# Nuclear transport factor 2 and a helical minibinder: problems and solutions

The target is nuclear transport factor 2 from Lasiosphaeria, and the binder is a 66-residue minibinder.

Target sequence: MKPVGIDPEALELVKYYYEAFNSDRHALDILFRDDSTMSWEGNLWAGTAAITQMLVDLPFHALANEATSCTMQQTMHGGVVASAGNEAAEVLLQYAQTMVLAKDLRGYWYIQYQVVSFVDI

Starting binder sequence: MEIEVDKDVDENGNVVGMKFRAFDDDGNELLYYQKDGIDDERYRQLANILDRAAFLIWVRLERRKQ

A model of the two together, with the target as the first chain:
């Protein structure tokens, strides 16, 4: 996927996220910072350690490396919003993830906000 | 749908683990999860997420019977 106007390094972050999520979730820690948050089902986690440990503890494996949809959009202040999900009909438990990416003080991309949701039926 | 949740506690009553099982109306297992090395807050978060996940799985399987 090559969205127009998106920094290639932000795109690479999203690819890395799904690769690590499916293979070794401990490797996700480099994508978060102290100001990062993640929410899911009314729960909120803040900071690298809390978010990474929750992703490691999640009982659900992503279904292969095959998100069925993924979109990316630039934000007003140079960030990126990325949304992806798996909507395959044979999957019993479907979920989607939305990430707001920002650059840290050293200019590296990270996940500033993440929302995970179950796809309703 | 039936849910069985067991929490493991240490000698002071603090949570140290959990086991979550969900079953359909016929007794077939829908979802199983077990984790050690968690605390009380993580237990509440996981139980909330697992309960929602089990419900969604159950609804989808019930719809496929129709």
């Amino acid at each position: 996927m090559k969205p127009v106007g998106i920094d290639p390094e932000a795109l690479e972050l999203v690819k890395y996220y799904y690769e690590a999520f499916n293979s070794d979730r401990h490797a996700l820690d480099i994508l978060f910072r102290d100001d990062s948050t993640m929410s899911w089902e009314g729960n909120l986690w803040a900071g690298t350690a809390a978010i990474t440990q929750m992703l490691v503890d999640l009982p659900f494996h992503a279904l292969a490396n095959e998100a069925t949809s993924c979109t990316m959009q630039q934000t007003m202040h140079g960030g990126v919003v990325a949304s992806a999900g798996n909507e395959a009909a044979e999957v019993l438990l479907q979920y989607a993830q939305t990430m707001v990416l920002a650059k840290d003080l050293r200019g590296y991309w990270y996940i500033q906000y993440q929302v995970v949701s179950f796809v309703d039926i | 749908m039936e849910i069985e949740v067991d929490k493991d506690v240490d000698e002071n009553g603090n949570v140290v683990g959990m086991k979550f099982r969900a079953f359909d109306d016929d007794g077939n297992e829908l979802l199983y999860y077990q984790k050690d090395g968690i605390d009380d807050e993580r237990y509440r978060q996981l139980a909330n997420i697992l309960d929602r996940a089990a419900f969604l799985i159950w609804v989808r399987l019930e719809r496929r019977k129709q």

Every structure here, and every verdict on whether a substitution helps, hurts or leaves binding alone, comes from computation, not from a laboratory measurement.

## Helix 1 and strand 3 near Asp57

Problem: The starting binder is the first template, and any mutant predicted to bind better replaces it. Do the substitutions aspartate 40 to threonine and asparagine 48 to arginine, both in binder helix 1, strengthen or weaken the complex with the target?

Solution: Neither, by prediction; the template stays. Binder Asn48 hydrogen-bonds to target Asn43, and Arg48 gives that up for a slight touch on target Glu41. Binder Arg42 also loses its packing on target Gln53. Residue 40 has no steady contact before or after. Perhaps the attraction between Arg48 and the acidic Glu41 offsets the lost hydrogen bond.

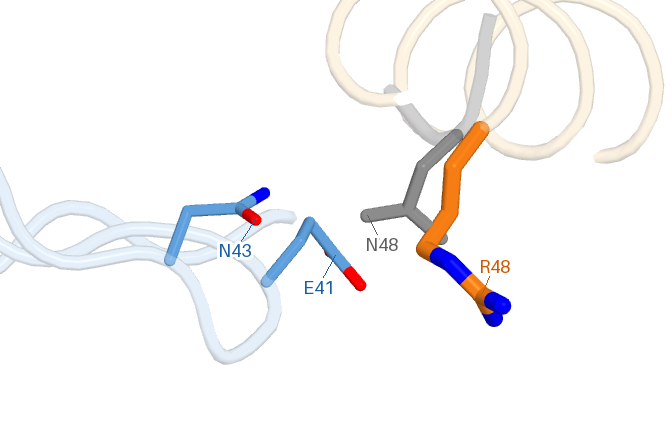
Close-up of asparagine 48 to arginine, with the old side chain in gray, the new one in orange and target residues Glu41 and Asn43 in blue. Here and below, any dashes link polar atoms that lie close in one sampled model; only those that persist from model to model count as bonds in the text.

Problem: How does the mutant with glutamate 4 to isoleucine (strand 1) and leucine 46 to tyrosine (helix 1) compare with the template on binding?

Solution: It is predicted to be ahead, and becomes the new template. Leu46 packs only on target Met54. Tyr46 keeps that contact, adds target Asp57 and Leu58, and hydrogen-bonds to Asp57. Binder Arg42 loses its salt bridge with Asp57 but gains a hydrogen bond to the backbone of target Ala50. A likely reason is that tyrosine offers both a broad ring and a polar hydroxyl. Residue 4 touches nothing steadily, though the pair was not separated.

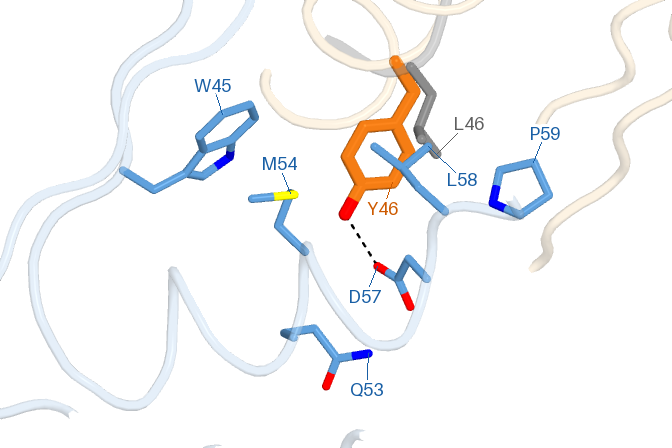
Close-up of leucine 46 to tyrosine, with target residues Trp45, Gln53, Met54, Asp57, Leu58 and Pro59.

Problem: Predict the consequence for target engagement of tyrosine 33 to phenylalanine in strand 3, together with arginine 60 to glutamate in helix 1.

Solution: Probably no real change, so the template stays. Tyr33 hydrogen-bonds to the backbone of target Asp57; Phe33 cannot, having no hydroxyl, but still packs on target Leu58 and Pro59. Glu60 keeps the packing on target Leu92 and loses Arg60's hydrogen bond to the backbone of Val119 and its packing on Ile121. The inference is that the remaining nonpolar packing makes up for these losses in this pair.

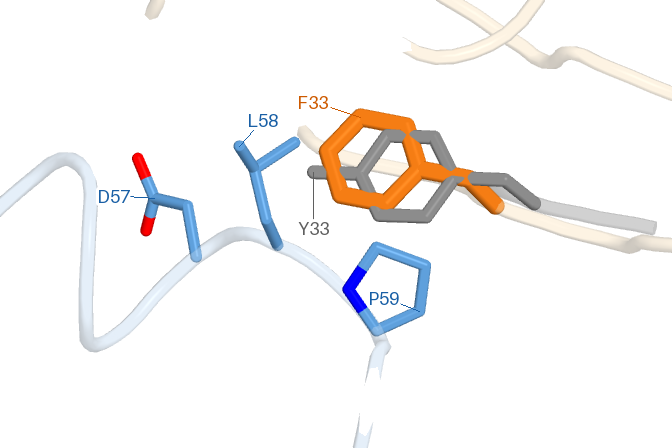
Close-up of tyrosine 33 to phenylalanine, with target residues Asp57, Leu58 and Pro59.

## Along helix 1, from Arg42 to Leu61

Problem: Would leucine 56 to proline with isoleucine 57 to valine, neighbours in helix 1, make the complex stronger or weaker?

Solution: Much weaker, by prediction; the template stays. In the template, Leu56 packs on target Leu93 and Phe118, and Ile57 on Leu92 and Leu93. The mutant's placement on the target is too uncertain for its new contacts to be read. Proline is the likelier culprit, since it disrupts helices, whereas valine is only a slightly smaller nonpolar residue. No variant tests them apart.

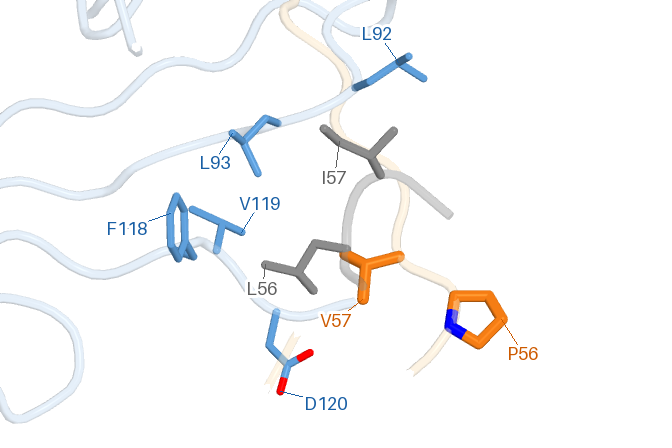
Close-up of leucine 56 to proline and isoleucine 57 to valine, laid onto the earlier design's pose, with target residues Leu92, Leu93, Phe118, Val119 and Asp120.

Problem: Against the template, where does a mutant with glutamine 45 to tyrosine and leucine 61 to isoleucine, both in helix 1, stand on binding?

Solution: Far behind, by prediction, and it is set aside. Gln45 packs on target Asn43 and Trp45 and hydrogen-bonds to Trp45, while Leu61 packs on target Leu92. The model settles on no reliable arrangement for the mutant, so contacts cannot explain the drop. Tyrosine's bulk at 45 is one possible cause, as leucine to isoleucine is a small change.

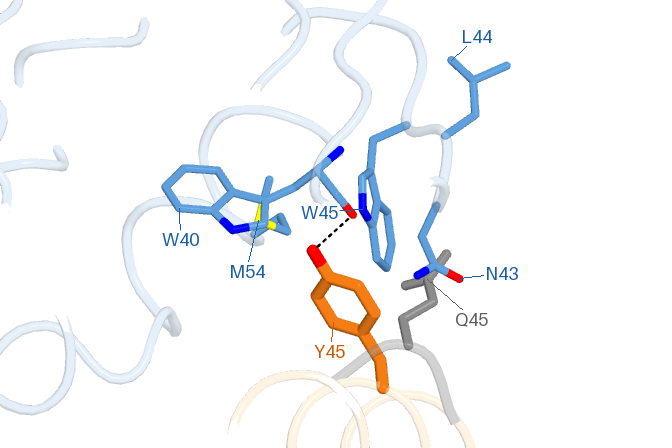
Close-up of glutamine 45 to tyrosine, with target residues Trp40, Asn43, Leu44, Trp45 and Met54.

Problem: What should arginine 42 to leucine plus leucine 50 to arginine, again in helix 1, do to target engagement?

Solution: Probably weaken it severely, so the template is kept. Arg42 packs on target Ala50 and hydrogen-bonds to its backbone; Leu50 packs on target Phe60. The mutant has no trustworthy predicted pose. The swap removes a charge from a polar contact and puts one beside an aromatic ring, which plausibly costs binding at both sites, though their shares are unknown.

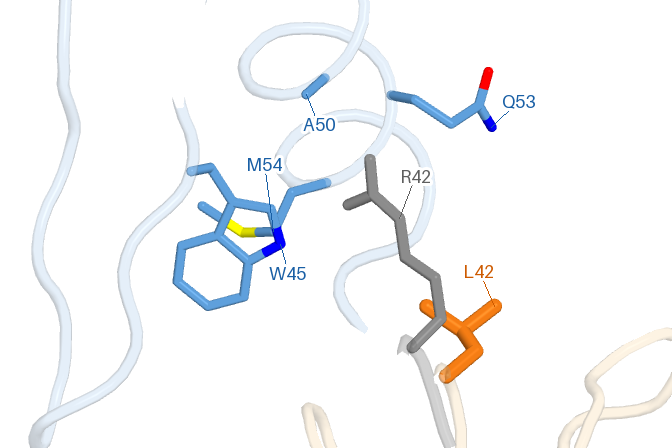
Close-up of arginine 42 to leucine, with target residues Trp45, Ala50, Gln53 and Met54.

## The Trp45 and Asp57 surfaces

Problem: Is the complex strengthened or weakened by tyrosine 33 to phenylalanine in strand 3 with glutamine 45 to lysine in helix 1?

Solution: Strengthened, according to the prediction, and this mutant becomes the template. Phe33 again loses the hydrogen bond to the Asp57 backbone, and now packs only on target Pro59. Lys45 keeps the packing on target Asn43 and Trp45 and trades the hydrogen bond to Trp45 for one to the backbone of Leu44. Lysine's long, flexible chain may suit this spot, but the gain belongs to the pair.

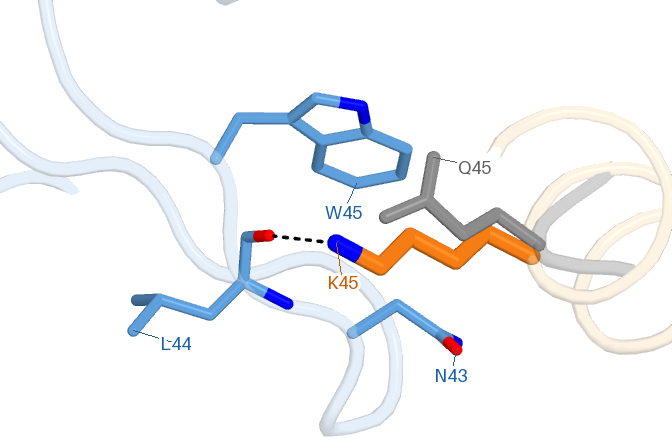
Close-up of glutamine 45 to lysine, with target residues Asn43, Leu44 and Trp45.

Problem: How does a mutant with aspartate 40 to threonine and tyrosine 46 to phenylalanine, both in helix 1, measure up to the template?

Solution: It is predicted to fall behind, so the template stands. Tyr46 packs on target Trp45, Met54, Asp57 and Leu58 and hydrogen-bonds to Asp57. Phe46 loses the hydrogen bond and the Trp45 contact. Residue 40 again has no steady contact. The missing hydroxyl is the likely reason, since phenylalanine otherwise closely resembles tyrosine.

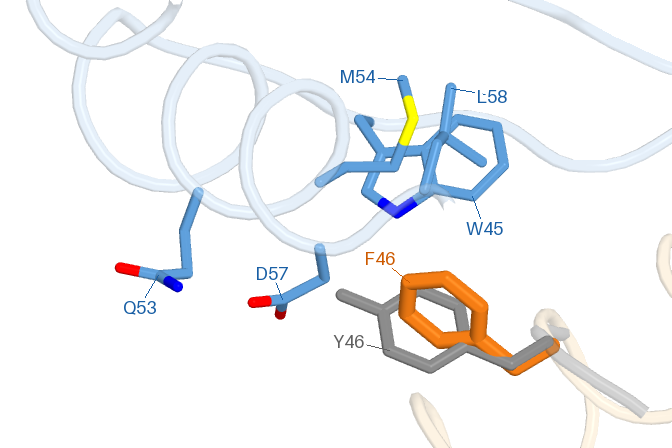
Close-up of tyrosine 46 to phenylalanine, with target residues Trp45, Gln53, Met54, Asp57 and Leu58.

Problem: Predict what follows for target engagement when phenylalanine 33 becomes proline in strand 3 and arginine 64 becomes lysine near the end of helix 1.

Solution: Probably far weaker engagement; the template stays. Phe33 packs on target Pro59, and Arg64 hydrogen-bonds to the backbone of target Ala89 and Glu90 while packing on Leu92. No dependable pose emerges for the mutant. Proline fits poorly within strands, which may be the main cause, but the lysine was not tested alone.

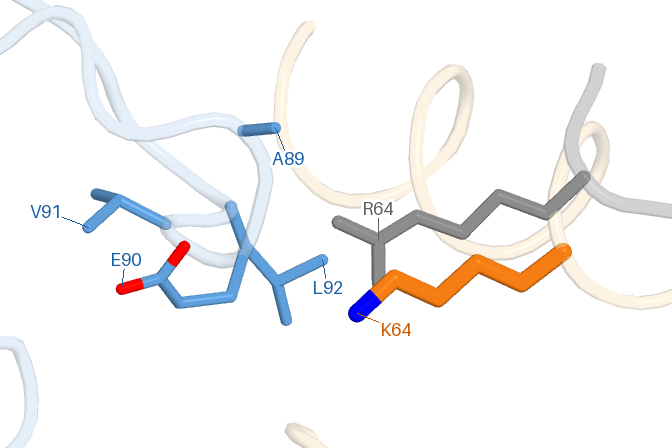
Close-up of arginine 64 to lysine, with target residues Ala89, Glu90, Val91 and Leu92.

Problem: Do arginine 42 to tyrosine and lysine 45 to leucine, close together in helix 1, tighten or loosen the complex?

Solution: They are predicted to loosen it, and the template is retained. Arg42 gives up its hydrogen bond to the Ala50 backbone and its packing on target Gln53; Tyr42 packs on Trp45 instead. Leu45 still packs on target Asn43 and Trp45 but loses the hydrogen bond to the Leu44 backbone. The pair trades polar contacts for nonpolar ones, a plausible reason for the loss.

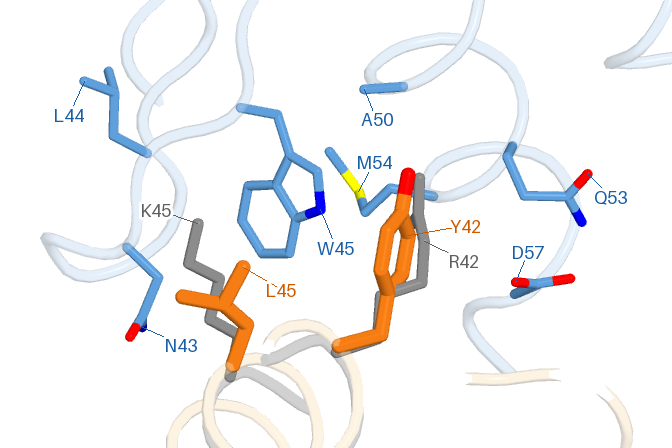
Close-up of lysine 45 to leucine and arginine 42 to tyrosine, with target residues Asn43, Leu44, Trp45, Ala50, Gln53, Met54 and Asp57.

## From Pro59 and Phe60 to Asp120

Problem: Set against the template, how does the mutant with leucine 50 to phenylalanine and valine 59 to lysine, both in helix 1, fare on binding?

Solution: Ahead of it, by prediction, so it becomes the template. Leu50 packs on target Pro59, and Phe50 reaches both Pro59 and Phe60. Val59 packs on target Ile121, whereas Lys59 forms a salt bridge with target Asp120. Binder Leu31 also gains packing on Pro59 and Phe60. More aromatic surface and a matched charge both plausibly help, but their shares are not separated.

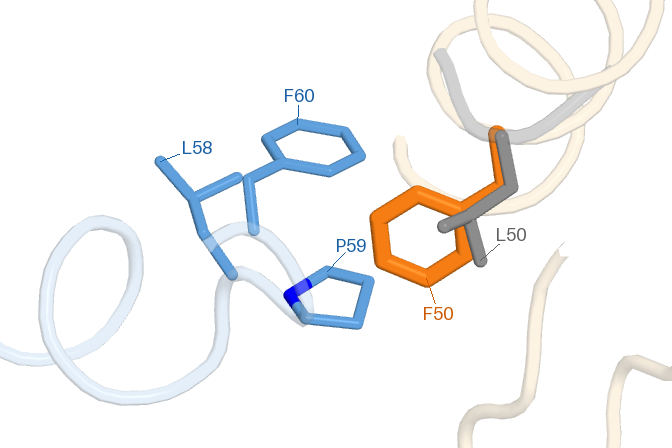
Close-up of leucine 50 to phenylalanine, with target residues Leu58, Pro59 and Phe60.

Problem: Predict the effect on target engagement of arginine 44 to lysine and aspartate 51 to threonine in helix 1.

Solution: Probably none to speak of, and the template is unchanged. Neither position holds a steady contact with the target before or after. That absence fits the level result, even though the second substitution removes a negative charge.

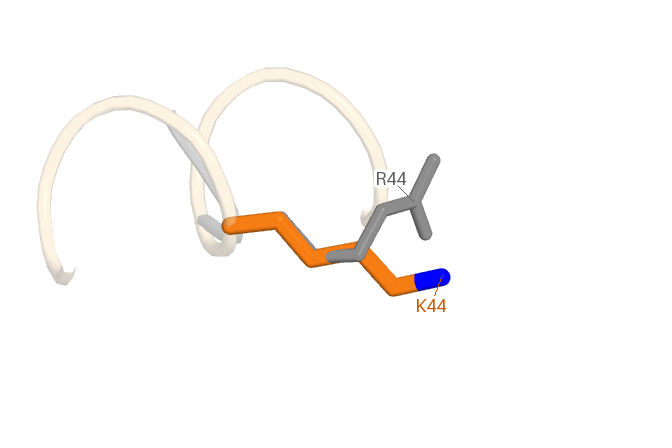
Close-up of arginine 44 to lysine, with no target residue close enough to be drawn.

Problem: Does pairing asparagine 28 to lysine, in a loop, with phenylalanine 55 to tyrosine, in helix 1, help or harm the complex?

Solution: Neither, by prediction; the template stays. Both positions lack steady target contacts with either side chain. Elsewhere, binder Arg42 gains packing on target Trp45 while binder Ile49 loses it. With no direct role for either residue, a level result is unsurprising.

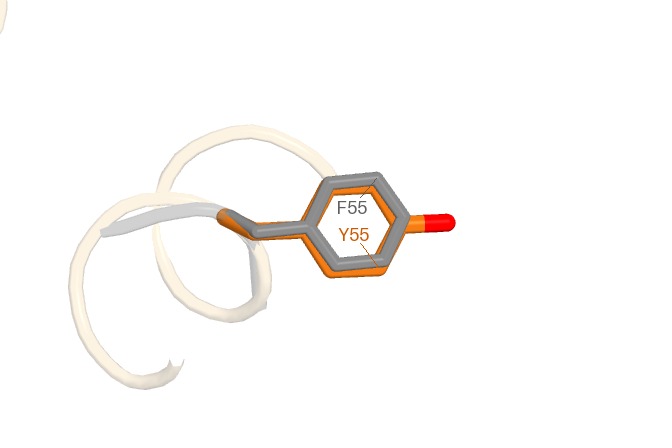
Close-up of phenylalanine 55 to tyrosine, with no target residue close enough to be drawn.

## Helix 1 and the target loops

Problem: How does lysine 45 to leucine, now joined by arginine 60 to glutamine, leave the mutant placed against the template?

Solution: Behind it, by prediction, so the template is kept. Leu45 again keeps its packing on target Asn43 and Trp45 but loses the hydrogen bond to the Leu44 backbone. Gln60 still packs on target Leu92 but loses Arg60's hydrogen bond to the Ala89 backbone. Two lost polar contacts plausibly explain the result, without showing which matters more.

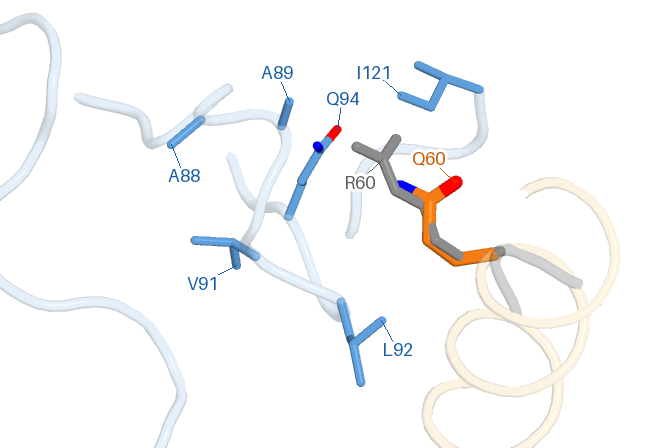
Close-up of arginine 60 to glutamine, with target residues Ala88, Ala89, Val91, Leu92, Gln94 and Ile121.

Problem: Predict the consequence of lysine 45 to phenylalanine with the same arginine 60 to glutamine.

Solution: Probably much weaker engagement; the template stays. Phe45 packs on target Trp40, Asn43, Trp45 and Met54, more than Lys45 does, yet loses the hydrogen bond to the Leu44 backbone. Gln60 behaves as in the previous mutant, so the further drop traces to phenylalanine in place of leucine at 45. The added packing does not explain it; aromatic bulk may simply fit badly here.

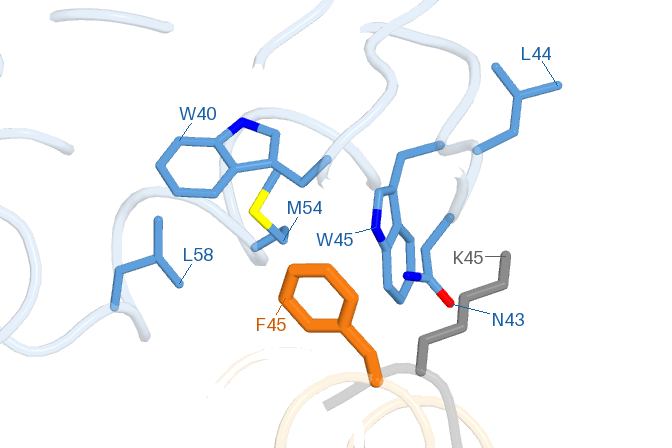
Close-up of lysine 45 to phenylalanine, with target residues Trp40, Asn43, Leu44, Trp45, Met54 and Leu58.

Problem: Would glycine 17 to serine in strand 2, with asparagine 28 to lysine in a loop, strengthen or weaken the complex?

Solution: Neither, as predicted, and the template remains. Neither residue has a steady target contact in either form, so small changes in size, polarity or charge there have little at the interface to act on.

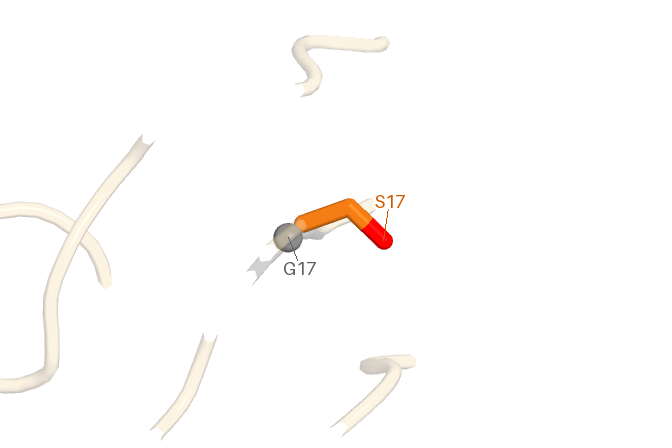
Close-up of glycine 17 to serine, with no target residue close enough to be drawn.

Problem: Where does a mutant with tyrosine 46 to glutamine and phenylalanine 50 to tyrosine, both in helix 1, rank beside the template?

Solution: Far behind, by prediction, and it is not adopted. Gln46 keeps the hydrogen bond to target Asp57 but loses Tyr46's packing on Trp45, Met54 and Asp57. Tyr50 keeps Pro59 but loses Phe60. Binder Arg42 gains a salt bridge with Asp57, which evidently does not compensate. Lost aromatic packing is the likely reason, shared in unknown parts.

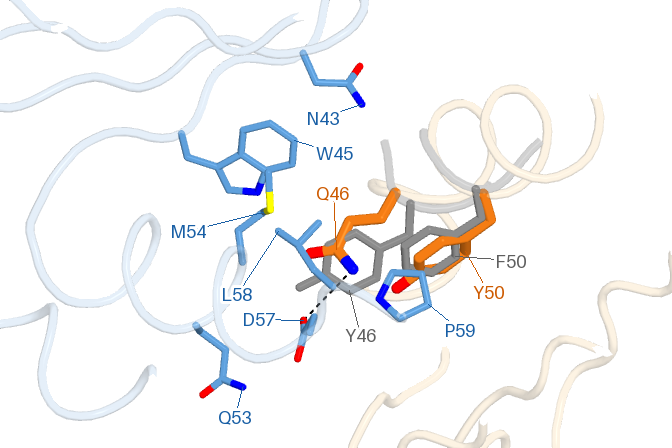
Close-up of tyrosine 46 to glutamine and phenylalanine 50 to tyrosine, with target residues Asn43, Trp45, Gln53, Met54, Asp57, Leu58 and Pro59.

## What this target wants from a binder

The last template, carrying phenylalanine 50 and lysine 59, is the overall best, and is predicted to bind far better than the start.

Final binder sequence: MEIIVDKDVDENGNVVGMKFRAFDDDGNELLYFQKDGIDDERYRKYANIFDRAAFLIWKRLERRKQ

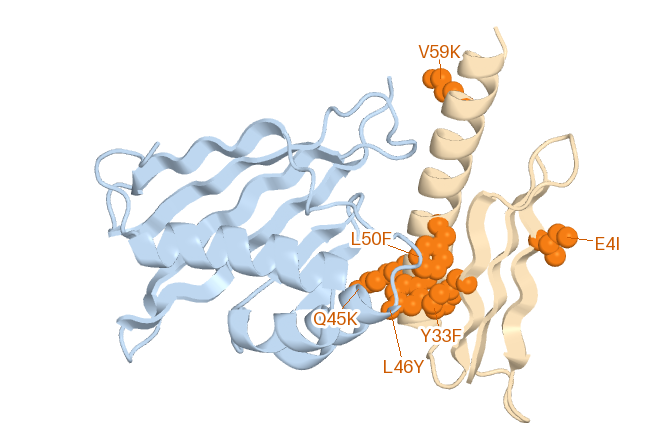
The whole final complex, with the target in pale blue, the binder in pale orange and the side chains that differ from the start as orange spheres.

The predictions favor a binder whose helix 1 carries most of the interface, with strand 3 supporting it. Position 46 wants tyrosine, which combines ring packing with a hydrogen bond to target Asp57: phenylalanine and glutamine each keep only part of that, and both appear in weaker pairs. Position 45 favors a long polar chain, best as lysine. Leucine there occurs in two weaker pairs, and tyrosine and phenylalanine in two much weaker ones.

Position 50 favors phenylalanine against target Pro59 and Phe60; arginine and tyrosine appear there only in much weaker pairs. Lysine 59 suits the acidic Asp120, though it arrived together with Phe50. Phenylalanine serves at 33 despite losing tyrosine's hydrogen bond. Keeping Arg42 looks prudent, since both pairs replacing it fare worse. Arg60 is less clear: glutamate passes in one pair, while glutamine appears only beside changes at 45.

Leu56 and Ile57 supply nonpolar packing on Leu92, Leu93 and Phe118, as do Ile49 and Ala53 around Phe60 and Phe118, though those last two were never varied. The predictions advise against proline in helix 1 or strand 3, and against extra aromatic bulk at 45. Positions 17, 28, 44, 51 and 55 make no steady contact, and the changes tried there have little predicted effect.